# Edits to a Minibinder against a SAVED Domain-Containing Protein

The target was the SAVED domain-containing protein from *Escherichia coli*, and the binder was a designed minibinder.

Target sequence: MPSNNEGVIGLAISFTMEILERDLPTEFVGHTLHVQLNTGFRFDNLPEEEEQEKIVKKLSYIIAELKKQADEVHLFISAQASVIVRLGSLYQEGLHGAINVWHWNSIANCYEWYLKITSKDLY

Starting binder sequence: MRLRRLRGGISPRLVLGPDGDELSAFIKYLKMRDESLSRAERRRLLREAYEITVRNIRASQMSERQKRRAIRKARRLYRRLRRSL

The two are predicted to dock like this:
Amino acid sequence: MPSNNEGVIGLAISFTMEILERDLPTEFVGHTLHVQLNTGFRFDNLPEEEEQEKIVKKLSYIIAELKKQADEVHLFISAQASVIVRLGSLYQEGLHGAINVWHWNSIANCYEWYLKITSKDLY
Amino acid sequence: MRLRRLRGGISPRLVLGPDGDELSAFIKYLKMRDESLSRAERRRLLREAYEITVRNIRASQMSERQKRRAIRKARRLYRRLRRSL
Repeated sequence: MPSNNEGVIGLAISFTMEILERDLPTEFVGHTLHVQLNTGFRFDNLPEEEEQEKIVKKLSYIIAELKKQADEVHLFISAQASVIVRLGSLYQEGLHGAINVWHWNSIANCYEWYLKITSKDLY
Repeated sequence: MRLRRLRGGISPRLVLGPDGDELSAFIKYLKMRDESLSRAERRRLLREAYEITVRNIRASQMSERQKRRAIRKARRLYRRLRRSL
């Protein structure tokens, strides 16, 4: 595609399992920021509520900063449900804009589709 | 600053902790994509982000073996990203 998504950027959050560059949709290869924890990849990451809150606030800040630099932020998330819910609770349309959340198909081993999330979808 | 695709099909990686200063590494990863900066300036930002990452790994609660493995992976990524600038 011409210009190749200069207006989009990926954010790959790998807390429970690693999201590999080669598993991303083609337009996001080399065009994504990966985030992991200093505890590695673990299903029981961030067991303490205060630690999880601190990390989720950092993620919210990162998304907001990416949105200043791109028209669309696309999320690829491998994290506990509690992290995802807490991150969603910090959503503000004025800061985060529309956020595109991708679905991983574990049978096909690819990201198949995404849903665009806005304030209309949350209230 | 405009976000651009990095050559070589690789992307930067942040390692977060609850109490670290990893957000300064994030800002450096954003700024290194700014083509108005010289290649040398962009490489300096990348190195600074890498050094923050290594510091955070060393300060983590991972085992020493896990830390060595993580640092090796971070260094390999750093070298690849540096060549893509």

All structures and binding outcomes described here are computed estimates, not measurements, and would need experimental confirmation.

## 1. Arg13Lys

The predicted binding outcome for Arg13Lys, with the parent sequence (here the starting design) as the point of comparison, was a loss. Binder residue 13 sits on the first strand. Arg13 formed a salt bridge with target Glu18, packed on target His34 and Gln36, and hydrogen-bonded to Gln36. Lys13 kept all of these contacts, although nearby binder Leu14 no longer packed on target Val35. Lysine keeps the positive charge but offers fewer hydrogen-bonding groups, which may have weakened the site. Arg13 was retained.

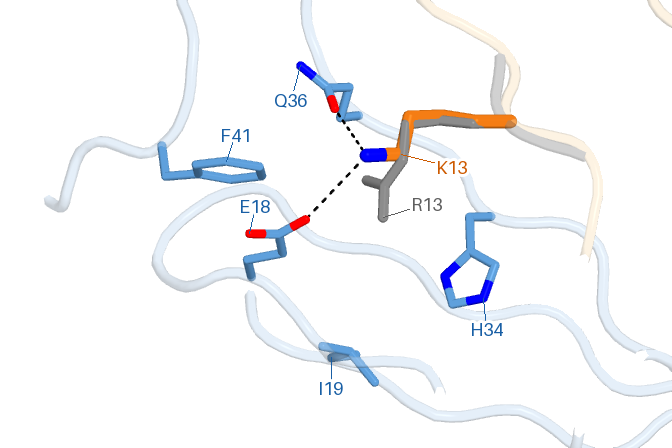
Close-up of Arg13Lys, with target residues Glu18, His34 and Gln36 among those drawn; the old side chain is gray, the new one orange and the target blue. Only one of the repeated predictions is pictured each time, with dashes for its possible hydrogen bonds; a bond that most other predictions lack is treated as absent in the text.

## 2. Ser60Asn

Following Ser60Asn, the binder was predicted to bind the target much less tightly than the parent sequence. Ser60 lies in a binder loop, where it packed on target Asn38. The model could not place the Asn60 mutant reliably, so its contacts cannot be described. Asparagine is larger than serine, and the spot beside Asn38 may have little room for the extra bulk. Ser60 was retained.

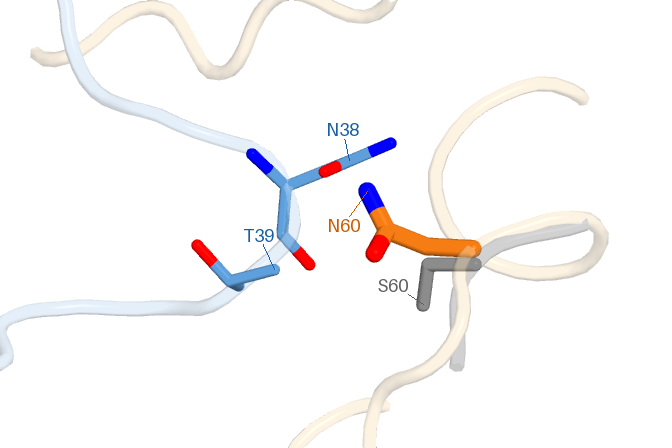
Close-up of Ser60Asn, laid onto the earlier design's pose, with target residues Asn38 and Thr39.

## 3. Leu16Met and Glu22Pro

Leu16Met and Glu22Pro were evaluated together for their effect on binding, and the predicted call was strongly unfavorable. Leu16, on the first strand, packed on target Val35 and paired through its backbone with target Gln36 and Asn38. Glu22, on the first helix, formed a salt bridge with target Lys58. No dependable pose emerged for the mutant. Proline cannot carry glutamate's charge and tends to disturb helices, a plausible source of trouble, but the two edits were not separated. Neither was kept.

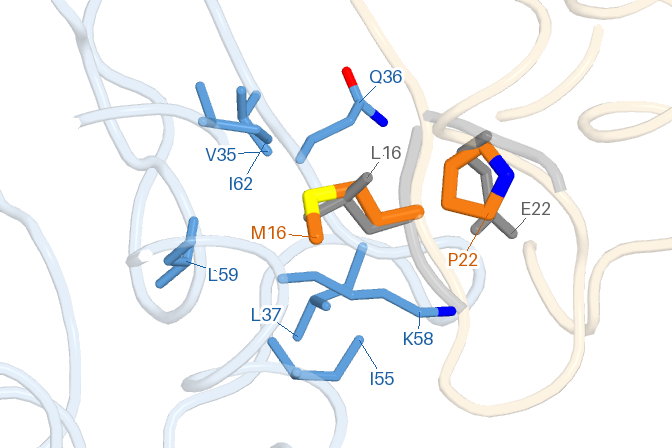
Close-up of Leu16Met and Glu22Pro, with target residues including Val35, Gln36 and Lys58.

## 4. Leu77Phe

The Leu77Phe mutant was predicted to bind the target better than the parent sequence. Residue 77 is on the third helix of the binder, and neither Leu77 nor Phe77 made a steady contact with the target. Changes appeared elsewhere: binder Pro12 now packed on target Leu33, while binder Met62 packed on target Gly40 and paired through its backbone with Asn38. How the edit produced these shifts is not clear from the contacts. Phe77 was carried forward into the new parent sequence.

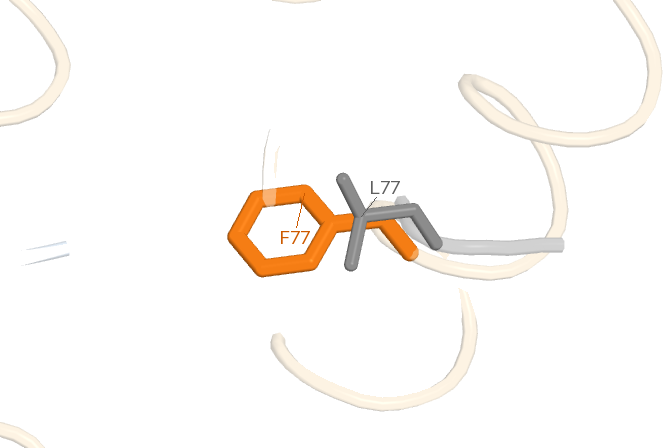
Close-up of Leu77Phe, with the old binder laid onto the new pose and no target residue close enough to be drawn.

## 5. Leu16Tyr

Leu16Tyr was, by prediction, a loss for binding relative to the parent sequence. Leu16 now packed on target Val35 and Ile62, with backbone pairing to Gln36 and Asn38. Tyr16 kept that pairing and packed on target Phe15, Val35, Leu37, Ile55 and Leu59. In exchange, binder Pro18 lost its packing on target Lys54 and Ile55, and binder Asp19 lost its salt bridge with Lys54. The bulkier aromatic ring may have gained its contacts at the expense of the neighboring loop. Leu16 was retained.

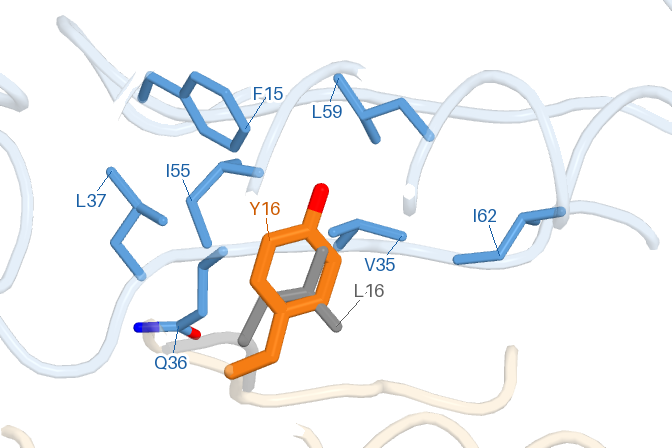
Close-up of Leu16Tyr, with target residues including Val35, Leu37, Ile55 and Ile62.

## 6. Arg2Tyr

With Arg2Tyr, the predicted hold of the binder on the target was essentially unchanged from that of the parent sequence. Arg2, in a loop near the start of the binder, made only slight contact with target Pro2, Ser3 and Asn4. Tyr2 made no steady contact at all, while binder Arg33 gained a hydrogen bond to target Gln69. So little rested on Arg2 that its replacement probably had little to disrupt. The edit was not carried forward.

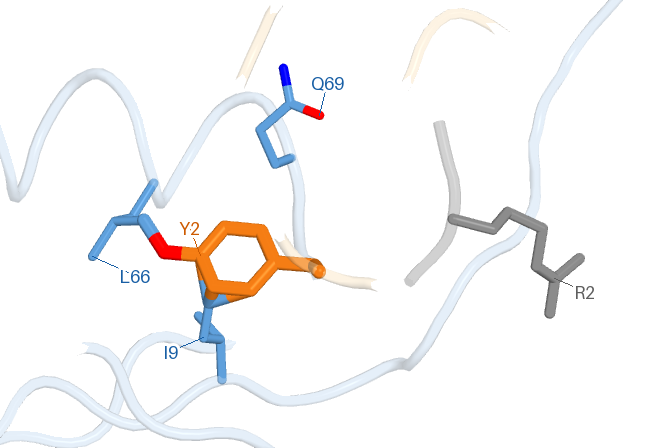
Close-up of Arg2Tyr, with the old binder laid onto the new pose and target residues Ile9, Leu66 and Gln69.

## 7. Asp19Tyr and Phe26Asn

The predicted binding outcome for Asp19Tyr combined with Phe26Asn was a large loss against the parent sequence. Asp19, in a loop, formed a salt bridge with target Lys54. Phe26, on the first helix, packed on target Leu33, Tyr61, Ile62, Glu65 and Leu66. The mutant could not be docked with any confidence. Tyrosine lacks aspartate's charge, and asparagine is polar where phenylalanine was greasy, so either edit could have contributed. Both original residues were retained.

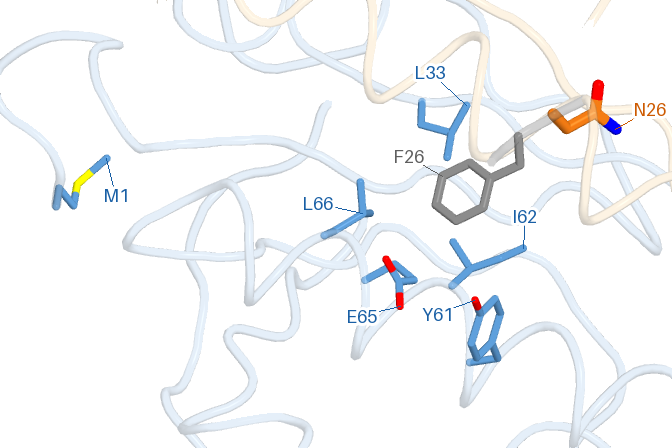
Close-up of Phe26Asn, with target residues including Leu33, Tyr61, Ile62 and Leu66.

## 8. Leu3Met

Following Leu3Met, the binder was predicted to bind the target about as tightly as the parent sequence. Leu3, in a binder loop, only grazed target His31. Met3 packed on target Ile9, and its backbone hydrogen-bonded to His31. Both side chains are hydrophobic, so the edit changed the local chemistry little; the contacts do not show why the added ones brought no predicted benefit. Leu3 was retained.

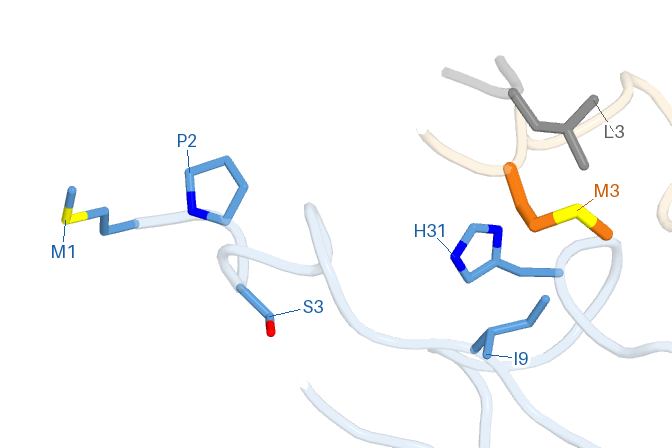
Close-up of Leu3Met, with target residues including Ile9 and His31.

## 9. Phe26Val

Phe26Val was evaluated on its own for its effect on binding, and the predicted call was strongly unfavorable against the parent sequence. Phe26 packed across target Leu33, Tyr61, Ile62, Glu65 and Leu66, whereas Val26 reached only Ile62. Elsewhere, binder Arg5 gained a side-chain hydrogen bond to the backbone of target Thr26, binder Leu30 packed on Leu66, and binder Met62 packed on Thr39. Valine is hydrophobic too, but probably too small to fill the space left by the ring. Phe26 was retained.

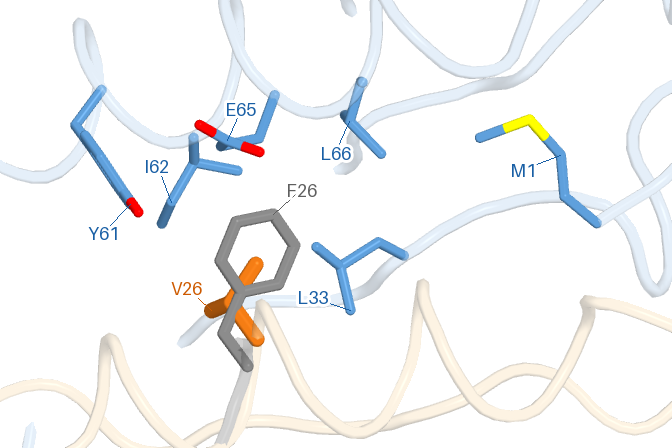
Close-up of Phe26Val, with target residues including Leu33, Tyr61, Ile62 and Leu66.

## 10. Arg5Ile and Met62Leu

The mutant carrying Arg5Ile and Met62Leu was predicted to bind the target worse than the parent sequence. Both positions are in loops. The Arg5 side chain hydrogen-bonded to the backbone of target Glu27 and Val29 and packed on His31; Ile5 made no steady contact. Met62 packed on target Gly40 and paired through its backbone with Asn38, but Leu62 kept only light contact around that loop. Binder Leu6 gained packing on target Ile9 and His31. Isoleucine cannot replace arginine's hydrogen bonds, though the share of each edit is unknown. Neither was kept.

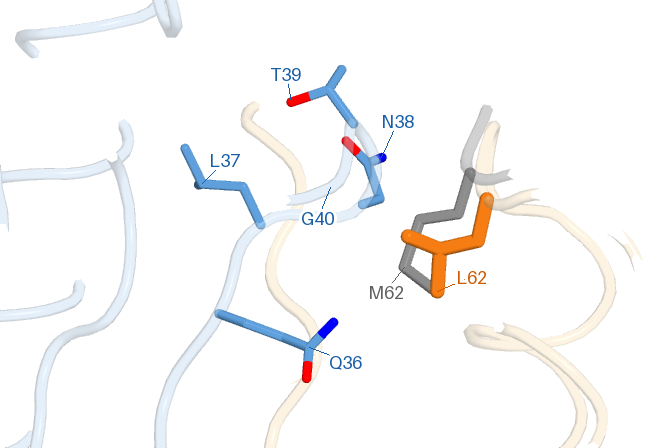
Close-up of Met62Leu, with target residues including Asn38, Thr39 and Gly40.

## 11. Pro12Ala

Pro12Ala was, by prediction, a gain for binding over the parent sequence. Pro12, on the first strand, packed on target Thr32 and Leu33 and paired through its backbone with His34. Ala12 kept only the backbone pairing. The binder's pose shifted: Ile10 gained backbone pairing with target Gly30, and Phe77 now packed on target Glu21 and His34. Binder Ser11 lost hydrogen bonds to Glu21 and the Gly30 backbone, and Arg13 lost its packing on His34. The smaller alanine may have allowed the binder to resettle. Ala12 joined Phe77 in the new parent sequence.

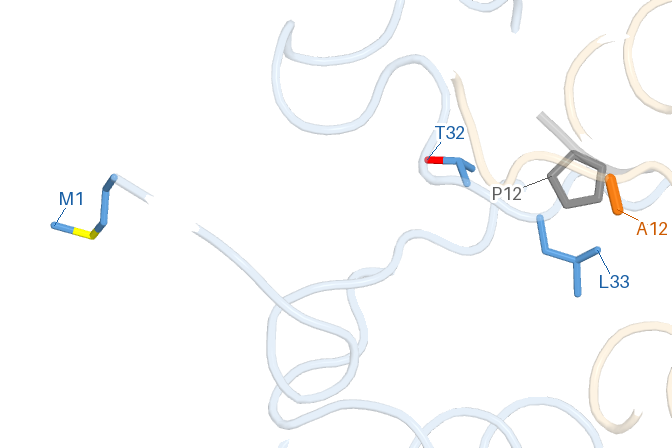
Close-up of Pro12Ala, with target residues Met1, Thr32 and Leu33.

## 12. Phe26Met

With Phe26Met, the predicted hold of the binder on the target loosened greatly relative to the parent sequence. Met26 still packed on target Tyr61, Ile62 and Glu65 but lost Leu33 and Leu66. Binder Arg80 also lost its salt bridge with target Glu21. New contacts included a hydrogen bond from binder Ser11 to Glu21, and packing of binder Leu16 on Ile62 and Ile27 on Glu65. Methionine is hydrophobic but not aromatic, and it seems to have been a poor substitute for the broad ring. Phe26 was retained.

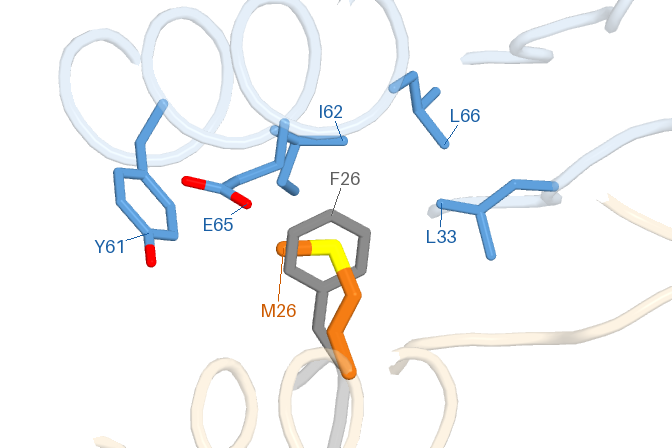
Close-up of Phe26Met, with target residues Leu33, Tyr61, Ile62, Glu65 and Leu66.

## 13. Ser11Asn and Gln61Pro

The predicted binding outcome for Ser11Asn combined with Gln61Pro was a gain over the parent sequence. Both positions are in loops. Asn11 packed on target Gly30, as Ser11 had. Gln61 had paired through its backbone with target Asn38; Pro61 packed on that residue instead. Binder Ile10 exchanged its backbone pairing with Gly30 for pairing and packing with Leu33, and Arg13 regained packing on His34. One contact was lost, the backbone hydrogen bond from binder Pro18 to target Lys58. Proline's rigidity may have steadied the loop, but the edits were not separated. Both were carried forward.

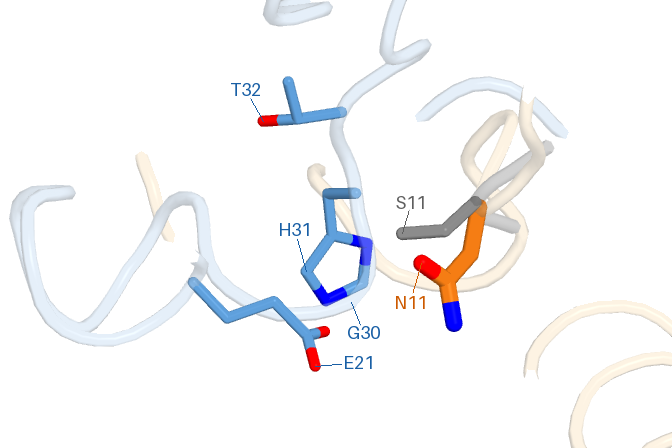
Close-up of Ser11Asn, with target residues Glu21, Gly30, His31 and Thr32.

## 14. Leu30Asn and Met62Leu

Following Leu30Asn and Met62Leu, the binder was predicted to bind the target far less tightly than the parent sequence. Leu30, on the first helix, packed on target Glu65 and Gln69. Met62, in its loop, packed on target Asn38, Thr39 and Gly40. The model settled on no trustworthy pose for the mutant. Replacing hydrophobic leucine with polar asparagine may have cost packing on the helix, but this pair alone cannot assign the loss. Neither edit was kept.

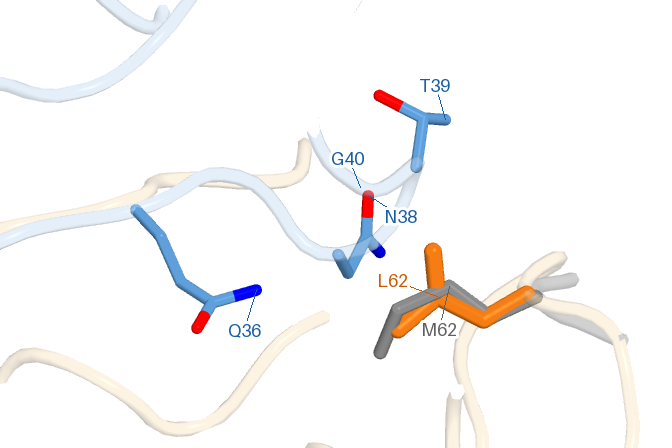
Close-up of Met62Leu, laid onto the earlier design's pose, with target residues Gln36, Asn38, Thr39 and Gly40.

## 15. Leu30Asn

Leu30Asn was evaluated alone for its effect on binding, and the predicted call was unfavorable against the parent sequence. Asn30 replaced Leu30's packing on target Glu65 and Gln69 with a side-chain hydrogen bond to the backbone of Glu65. Binder Ile10 and Arg33 gained packing on target Ile9, but Ile10 lost its backbone pairing with Leu33, and binder Ile27 lost its packing on Tyr61. The new polar contact apparently did not repay the lost hydrophobic packing. Leu30 was retained.

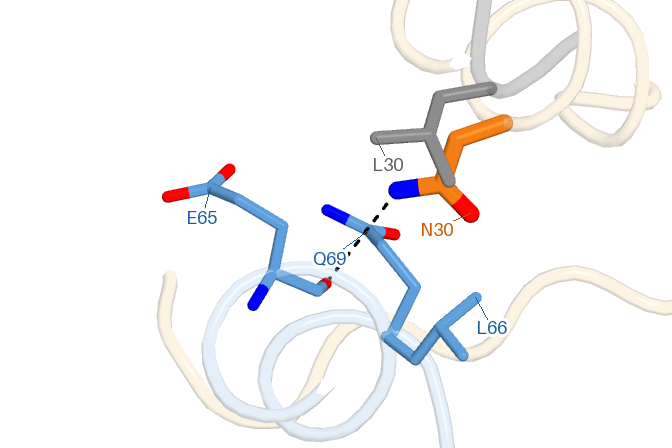
Close-up of Leu30Asn, with target residues Glu65, Leu66 and Gln69.

## 16. Pro61Trp

The Pro61Trp mutant was predicted to bind the target worse than the parent sequence. Pro61 packed on target Asn38. Trp61 instead paired through its backbone with Asn38 and packed on Thr39. Meanwhile, binder Met62 lost its packing on Asn38 and Thr39, and binder Arg13 lost its packing on His34. The large tryptophan may have crowded its neighbor Met62. Pro61 was retained.

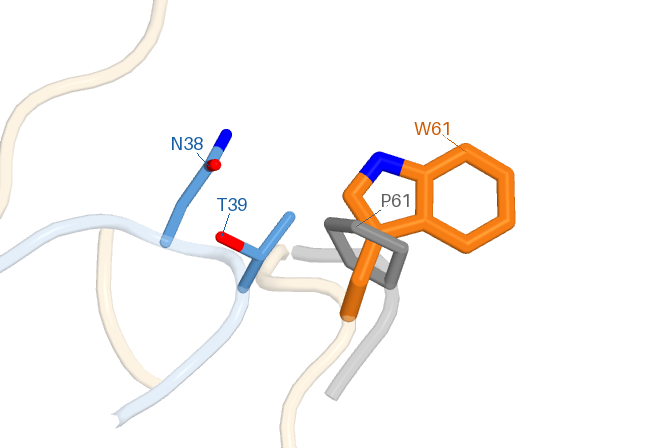
Close-up of Pro61Trp, with target residues Asn38 and Thr39.

## Final design and design lessons

The best design overall carried Ser11Asn, Pro12Ala, Gln61Pro and Leu77Phe, and was predicted to bind far better than the starting design.

Final binder sequence: MRLRRLRGGINARLVLGPDGDELSAFIKYLKMRDESLSRAERRRLLREAYEITVRNIRASPMSERQKRRAIRKARRFYRRLRRSL

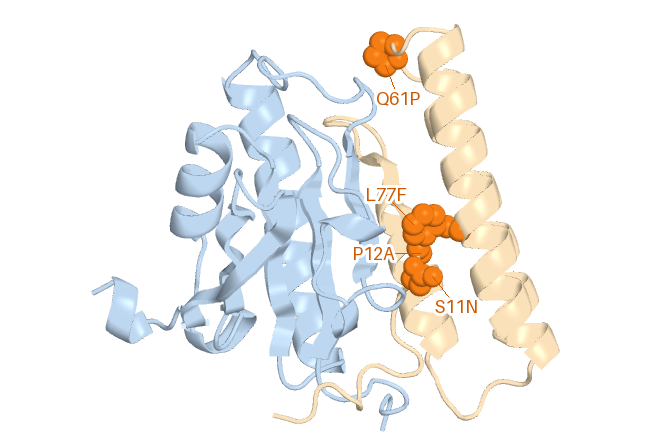
The whole final complex, with the target pale blue, the binder pale orange and the side chains that differ from the start shown as orange spheres.

The predictions favored a binder strand that pairs with the target strand around His34 and Gln36, flanked by a hydrophobic helix. On that helix, Phe26 was the clearest requirement: Val and Met both cost much of the predicted binding, so a large aromatic side chain suits the surface formed by Leu33, Tyr61, Ile62 and Leu66. Leu30 also favored a hydrophobic side chain over asparagine.

On the strand, alanine was preferred to proline at position 12, and leucine to the bulkier tyrosine at position 16. Arginine was preferred to lysine at position 13, so positive charge near Glu18 was not sufficient by itself. In the loop facing Asn38, the predictions favored small Ser60 over asparagine and compact Pro61 over tryptophan. Pro61's advantage over glutamine remains uncertain, because it arrived together with Asn11.

Phe77 was favored over leucine, although its benefit appeared before it had any direct contact with the target. Positions 2 and 3 tolerated change. Losses involving Asp19, Glu22, Arg5 and Met62 came only in paired edits, so keeping these residues is a cautious choice, not an established need. Overall, the predictions advise against shrinking the aromatic anchor, placing polar groups in the hydrophobic helix contact, or crowding the strand and the Asn38 loop with bulk.